A glutamate lies on a strand at the edge of this site, with a lysine and an arginine two positions to either side and a proline-rich stretch nearby. It belongs to an acyl-CoA thioester hydrolase of the YbgC/YbaW family from Prevotellaceae, the target for a 79-residue minibinder. All the structures and binding effects described here are computed, and none was measured in a lab.

Target (possibly one domain of the protein): MQPIFPLPMVVRDYECDIQGIVNNAVYQNYNEHCRSSFISSLGIEFAELHDRGMDVVVAQLNMRFKVPLRPGDKFEVRLALEKQGLRYVFHQDIVRLVDEKRAEKDPSYQKEVLSLRAQTDIVAIINGRLSDCPELNEKFGL

Starting binder: RSLAERYPSMEEISRQAQALIREVRELQRRGEAPRLTLRAPDAEVVVDLGSRSVSVSSSDPLYRRQLEFYKEMILEAFQ

Here is the predicted structure of the unmutated complex.
Amino acid sequence: MQPIFPLPMVVRDYECDIQGIVNNAVYQNYNEHCRSSFISSLGIEFAELHDRGMDVVVAQLNMRFKVPLRPGDKFEVRLALEKQGLRYVFHQDIVRLVDEKRAEKDPSYQKEVLSLRAQTDIVAIINGRLSDCPELNEKFGL
Amino acid sequence: RSLAERYPSMEEISRQAQALIREVRELQRRGEAPRLTLRAPDAEVVVDLGSRSVSVSSSDPLYRRQLEFYKEMILEAFQ
């Protein structure tokens, strides 16, 4: 599945542990920020849906950690979306962008780096029941 | 309609911006000072290696957010 919403970001020092790598929980924050930005770009406001009796919640989250991000690394959170039954499945990769200055100085520098691969399944709950949501299907083009 | 059809310029901006950063570093190494342009629908980046300046333009808030981020990366490439 081809990613469609590349959101560039930079690692901030306070997101890293004493070993100098990003805490594993922070990657979920990067992914969530990207999903929120994408959803907002489509004019979807979950607070309004909640007021109308619809809750949109995470049902499952899988993350596979590959190469750690470090302070000052620049990266993209990439997002693709499909529907599997009643689940809205977000596929997200976090890819470290090339630091060309480092690449010039260090022949061992790896230029193409997948840092994390994740899947987040979101569902709609209407009146306490797992339900299909035509409004979300339309907004997501599904 | 696929989501790729809804956001075709974001992927193009990402790809071209990364290529532009590489080209800036290479041209600096060769001592060349041309003017470089990234173009996508409703998105433009102009890099002047002679003056070491970068300008970005777009009326789309998503593209502008991307362009401002990549502008900073290009400016860092001059260092």

That glutamate is the target's E76, and the starting binder hydrogen-bonds to it through S14 on helix 1 and Y70 on helix 2. Both helices also rest against the target's I4 to V10 stretch. Both chains have a P8 and an E76, so watch which is meant. Substitutions always belong to the binder, and each mutant is built on the current lead and compared with it.

## S14T

Q: What happens when helix 1 takes S14T?

A: The mutant comes out far behind in the prediction. Serine touches the target's P6 and hydrogen-bonds to its E76, while the threonine version cannot be placed reliably. Threonine keeps the hydroxyl, so its extra methyl may crowd a tight spot or sit poorly in the helix.

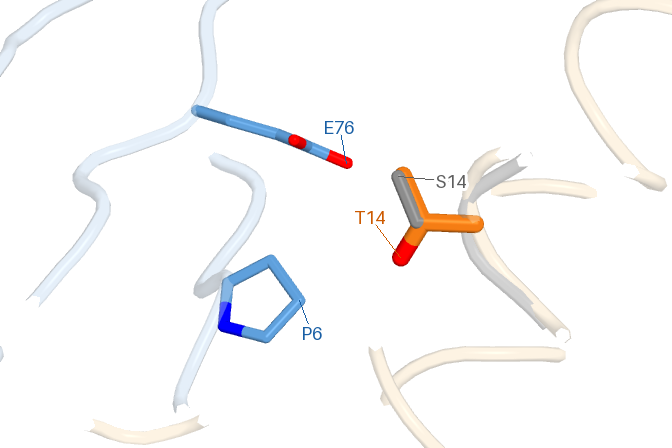
S14T overlaid on the earlier pose near target P6 and E76, with the old side chain gray, the new one orange and target residues blue. These views use one predicted model apiece and draw its polar contacts as dashes; only those that persist from model to model count as bonds in the text.

## R64A

Q: How does R64A on helix 2 fare?

A: It is predicted to bind much more weakly, and its position on the target becomes uncertain. R64 has no lasting contact with the target, so the interface does not explain this. The arginine may support the binder's own fold.

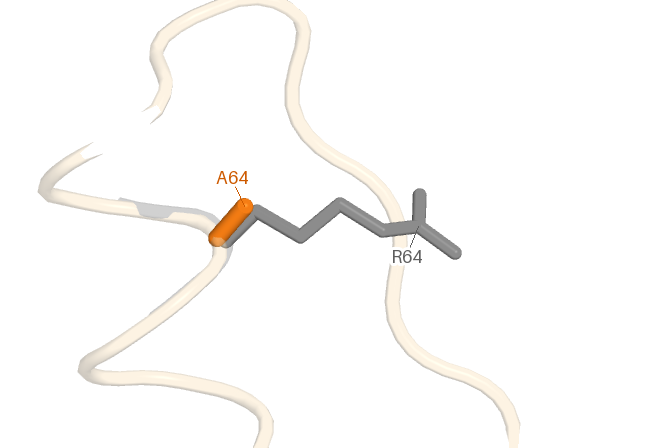
R64A, with no target residue close enough to draw.

## R22H+F69I

Q: What does R22H+F69I, one substitution per helix, do?

A: The pair falls far behind in the prediction, with no dependable binding mode. R22 touches the target's E100, and F69 lies across its P8, M9, V10 and K74. Histidine is shorter than arginine and isoleucine lacks the flat ring, so either could be responsible.

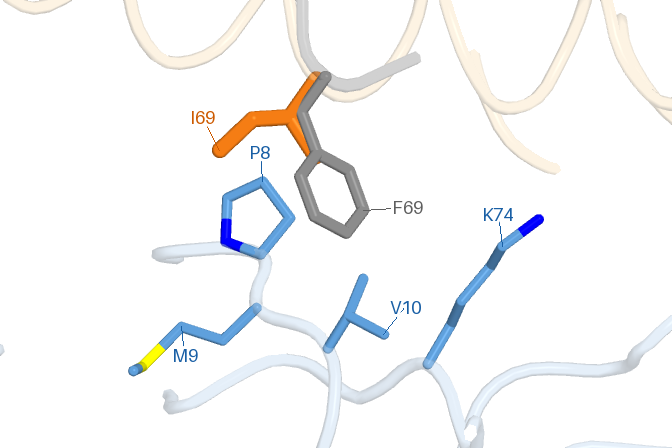
F69I beside target P8, M9, V10 and K74.

## L3W+L62I

Q: How does the binder respond to L3W+L62I?

A: Predicted binding is much weaker, and the complex is poorly defined. L3 nestles among the target's I4, F38, L81 and F140, while L62 meets its F5 and S41. Tryptophan may be too bulky, or isoleucine's branch awkwardly placed; the pair cannot tell us which.

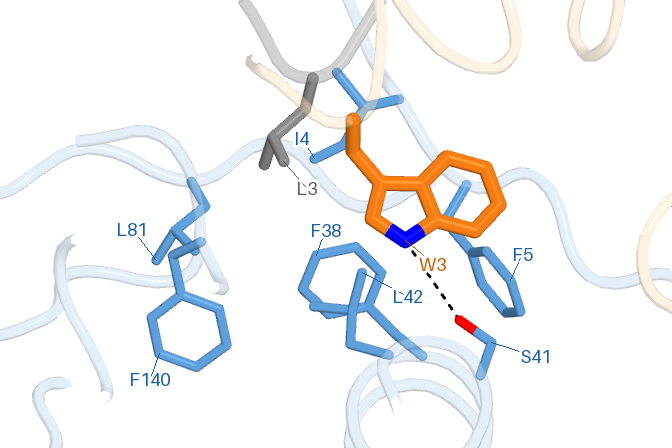
L3W among target I4, F38, L42, L81 and F140.

## Q18F+F69L

Q: Where does Q18F+F69L land?

A: Far behind in the prediction, without a trustworthy placement. Q18 only grazes the target's E76, R78 and L97, and phenylalanine puts a greasy ring by that partly charged patch. Meanwhile leucine removes the ring that covers the target's P8. Either change might hurt.

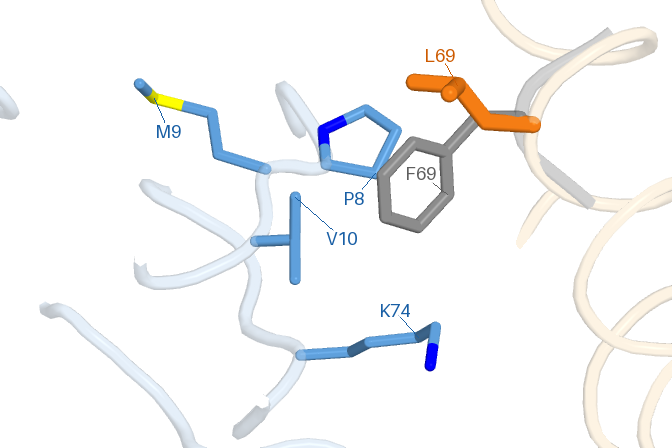
F69L overlaid on the earlier pose by target P8, M9, V10 and K74.

## P8K+Y63L

Q: What comes of P8K+Y63L?

A: It comes out ahead in the prediction and becomes the current lead. Neither position holds a steady target contact, before or after. Elsewhere, binder R6 gains a hydrogen bond to the backbone of target S41, and binder Q18 now touches L97 and bonds to the backbone of V98. Binder L3 lets go of target F38, and F69 of V10.

Replacing a proline may make helix 1 more regular, but Y63L could contribute too. Both carry forward.

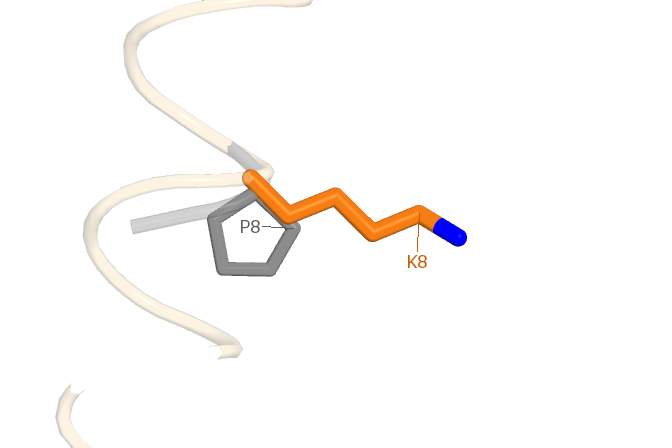
P8K in the binder, with no target residue near enough to show.

## E76D

Q: What is the effect of E76D on the binder's helix 2?

A: Predicted binding is about the same, so the current lead stays. Like glutamate, aspartate forms a salt bridge with the target's K74 and a backbone hydrogen bond to its K101. The flexible lysine can probably reach either acid.

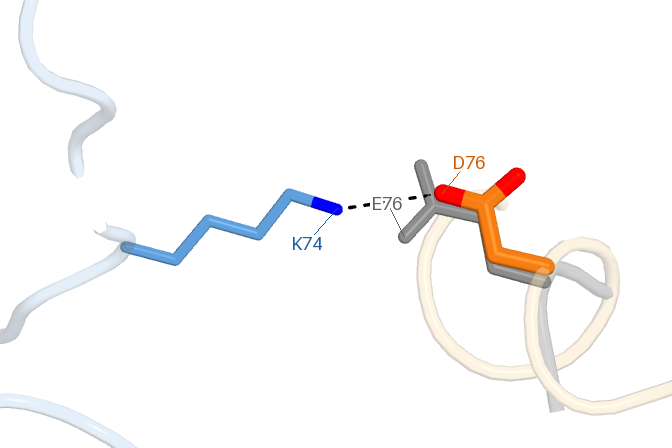
Binder E76D next to target K74.

## S14E

Q: How about S14E?

A: This mutant is predicted to bind far more weakly, and no clear arrangement emerges. Serine can donate a hydrogen bond to the target's E76, whereas glutamate brings a like charge and more bulk beside P6. Since neutral threonine also fares badly, space is probably part of the problem.

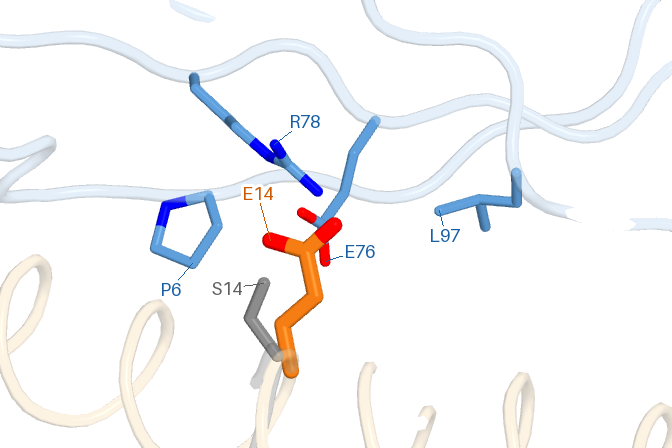
S14E overlaid on the earlier pose near target P6, E76, R78 and L97.

## Y70V

Q: What does Y70V do on helix 2?

A: It drops far behind in the prediction, leaving the docking unresolved. Y70 lies against the target's P8 and L97 and hydrogen-bonds to its E76. Valine has neither the reach nor the hydroxyl, so it likely gives up both roles.

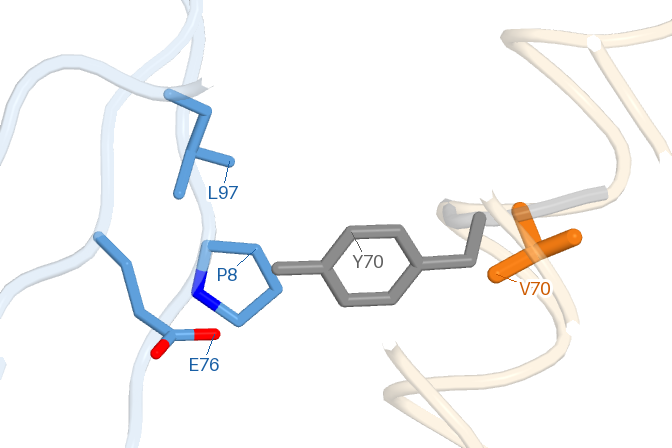
Y70V beside target P8, E76 and L97.

## M73Q+E76K

Q: How does M73Q+E76K compare with the current lead?

A: It is predicted to bind much more weakly, with no reliable fit. Binder M73 rests on the target's K74 and L97, and binder E76 pairs with that same lysine. Glutamine makes a greasy contact polar, while lysine turns attraction into likely repulsion. Their separate costs are unknown.

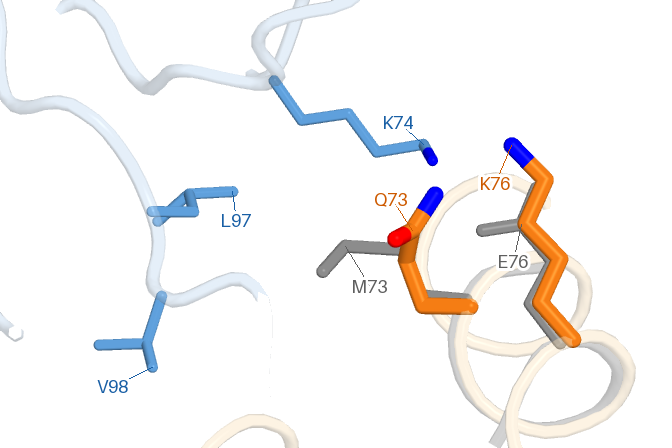
M73Q+E76K overlaid on the earlier pose near target K74, L97 and V98.

## Q66R+F69W

Q: What follows from Q66R+F69W on helix 2?

A: The mutant comes out far behind in the prediction. Position 66 trades the target's P8 for P6 and a salt bridge with its E76. Tryptophan keeps phenylalanine's partners and adds V10 and L97.

However, the binder shifts: its R6 and Y7 lose their hydrogen bonds to target S41, and Y7 leaves F38 while picking up I4. The larger side chains seem to win local contacts by unseating helix 1.

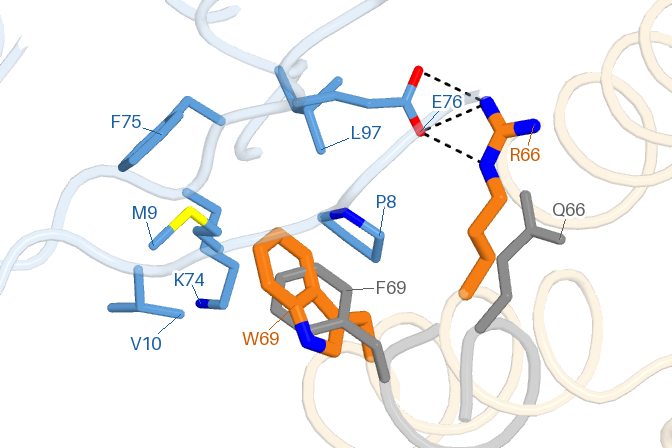
Q66R+F69W near target P8, M9, V10, K74, E76 and L97.

## R22W

Q: And R22W on helix 1?

A: Predicted binding weakens sharply, and the binder finds no convincing position. In the current lead, R22 touches the target's E100 and forms a salt bridge with it. A rigid, uncharged ring probably suits this acidic spot poorly, which would also fit the earlier histidine mutant.

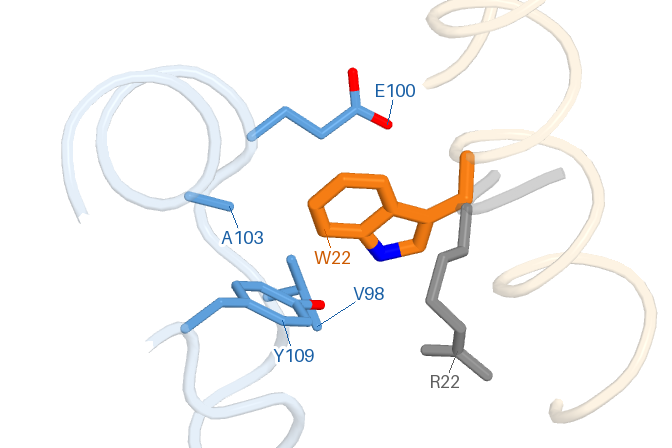
R22W near target V98, E100, A103 and Y109.

## M10F+F69L

Q: What is the outcome for M10F+F69L?

A: It trails far behind in the prediction, and its placement is doubtful. Flexible M10 fits against the target's F5 and P6, where a stiff ring may not. F69L again removes the aromatic face over target P8, M9 and K74, but again it has company, so the blame stays unassigned.

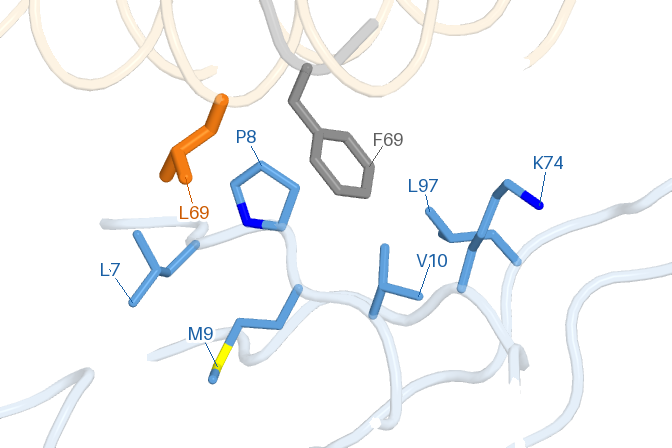
F69L beside target P8, M9, V10 and K74.

## A4Q+E11M

Q: How does A4Q+E11M on helix 1 turn out?

A: It is predicted to bind more tightly, and both substitutions enter the current lead. Position 4 has no steady target contact either way. E11 only brushes the target's Q2, P3 and P6, whereas methionine settles along P3, I4, F5 and P6.

Further along, binder R25 leaves the like-charged K101 and pairs with target E100, which R22 stops resting against. A nonpolar side chain on a nonpolar stretch is the likely gain, though A4Q is not tested separately.

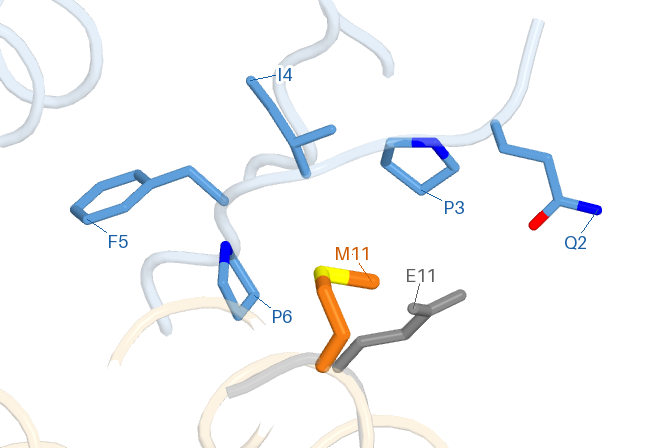
E11M along target Q2, P3, I4, F5 and P6.

## S14Q+F69E

Q: What does the prediction make of S14Q+F69E?

A: It comes out far behind, with no well-defined complex. Glutamine is another larger replacement for the serine by target P6 and E76. Glutamate at 69 might attract target K74, but it puts charge where a ring covered P8 and M9. Either could cause the loss.

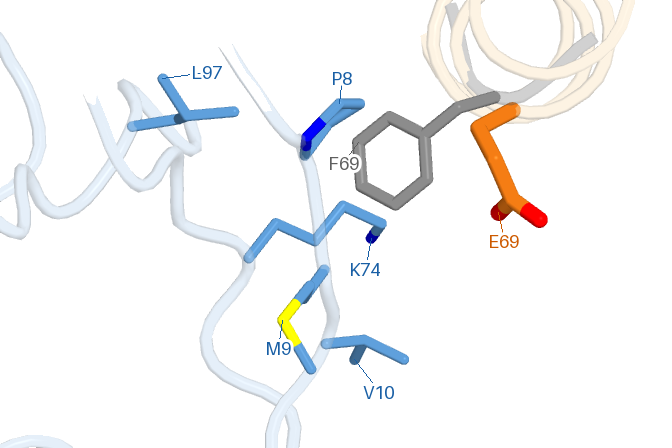
F69E overlaid on the earlier pose by target P8, M9, V10, K74 and L97.

## M10K

Q: What changes with M10K?

A: The binder is predicted to bind much more weakly. Methionine touches the target's F5 and P6, but lysine keeps only P6. Binder R6 and Q18 also lose their hydrogen bonds to the target backbone, despite new contacts from L3, Y7 and M11. A charged tip probably sits badly against F5.

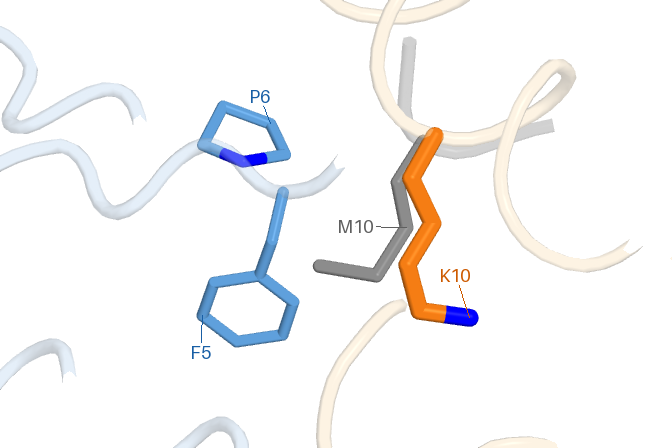
M10K against target F5 and P6.

## F69Y+Q79W

Q: How does F69Y+Q79W do?

A: This pair lands far behind in the prediction. Tyrosine retains the target's P8 but loses M9 and K74, and binder Q66 and Y70 lose P8 and L97 respectively. At the binder's tail, a faint touch on target K101 becomes a backbone hydrogen bond. The added hydroxyl may disturb helix 2, though the tryptophan cannot be cleared.

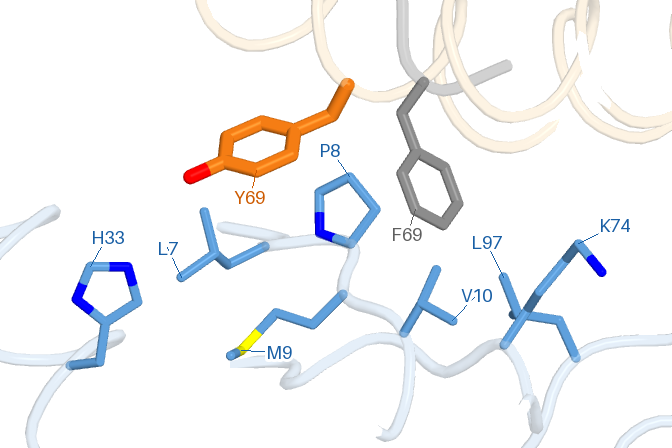
F69Y near target P8, M9, V10, H33 and K74.

## M11V

Q: What results from M11V?

A: It comes out ahead in the prediction and takes over as the current lead. Methionine spans the target's P3 to P6, while valine touches only I4. Binder L3, however, gains contacts with target I4, F38 and F140, and R25 gives up E100. The smaller nonpolar side chain may let the start of helix 1 seat better.

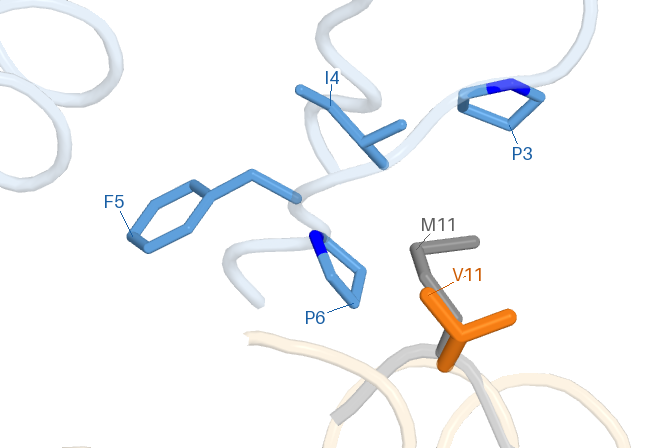
M11V beside target P3, I4, F5 and P6.

## R15Y+E76I

Q: Where does R15Y+E76I leave the binder?

A: It is predicted to bind more weakly, so the current lead stands. R15 has no steady partner, and tyrosine adds a hydrogen bond to the target's Q2. Isoleucine at 76 keeps the backbone bond to target K101 but loses the salt bridge with K74. That lost pairing is the likelier cause, although the substitutions are not separated.

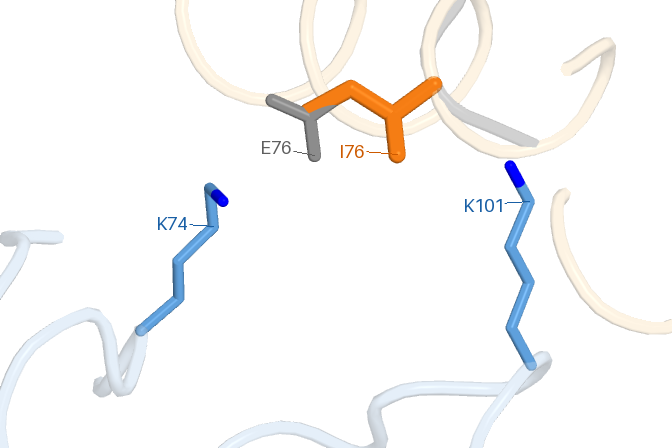
Binder E76I near target K74 and K101.

## What this target wants

The best design carries A4Q+P8K+E11V+Y63L. It comes out far ahead of the start in the prediction, with a confidently modelled interface.

Final binder: RSLQERYKSMVEISRQAQALIREVRELQRRGEAPRLTLRAPDAEVVVDLGSRSVSVSSSDPLLRRQLEFYKEMILEAFQ

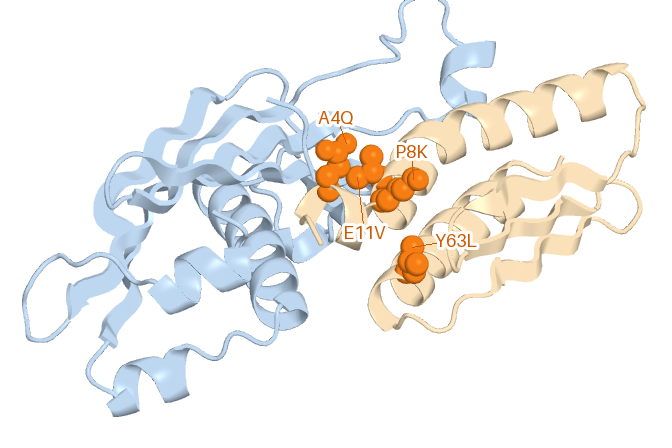
The final complex, with the target pale blue, the binder pale orange and side chains that differ from the start as orange spheres.

On helix 1, the predictions favor nonpolar cover for the target's I4 to P6 stretch and nearby F38 and L42, supplied by L3, Y7, M10 and a compact V11. They favor serine at 14, bonded to the target's E76, and arginine at 22, facing its E100. Binder R6, Y7 and Q18 add hydrogen bonds, while R25 and R29 pair with target E104.

On helix 2, they favor Y70 bridging the target's P8, L97 and E76, with F69 and M73 alongside and an acid of either length at 76 for target K74. Every mutant that replaces F69 falls far behind, though each carries another substitution too.

The predictions argue against enlarging position 14, charging position 10, cutting Y70 down to valine or putting a bulky ring at 22. Positions away from the interface also count, since P8K+Y63L helps and R64A hurts. Extra contacts at one residue are a poor guide, and the modelled binder seems to do best when both helices stay seated together.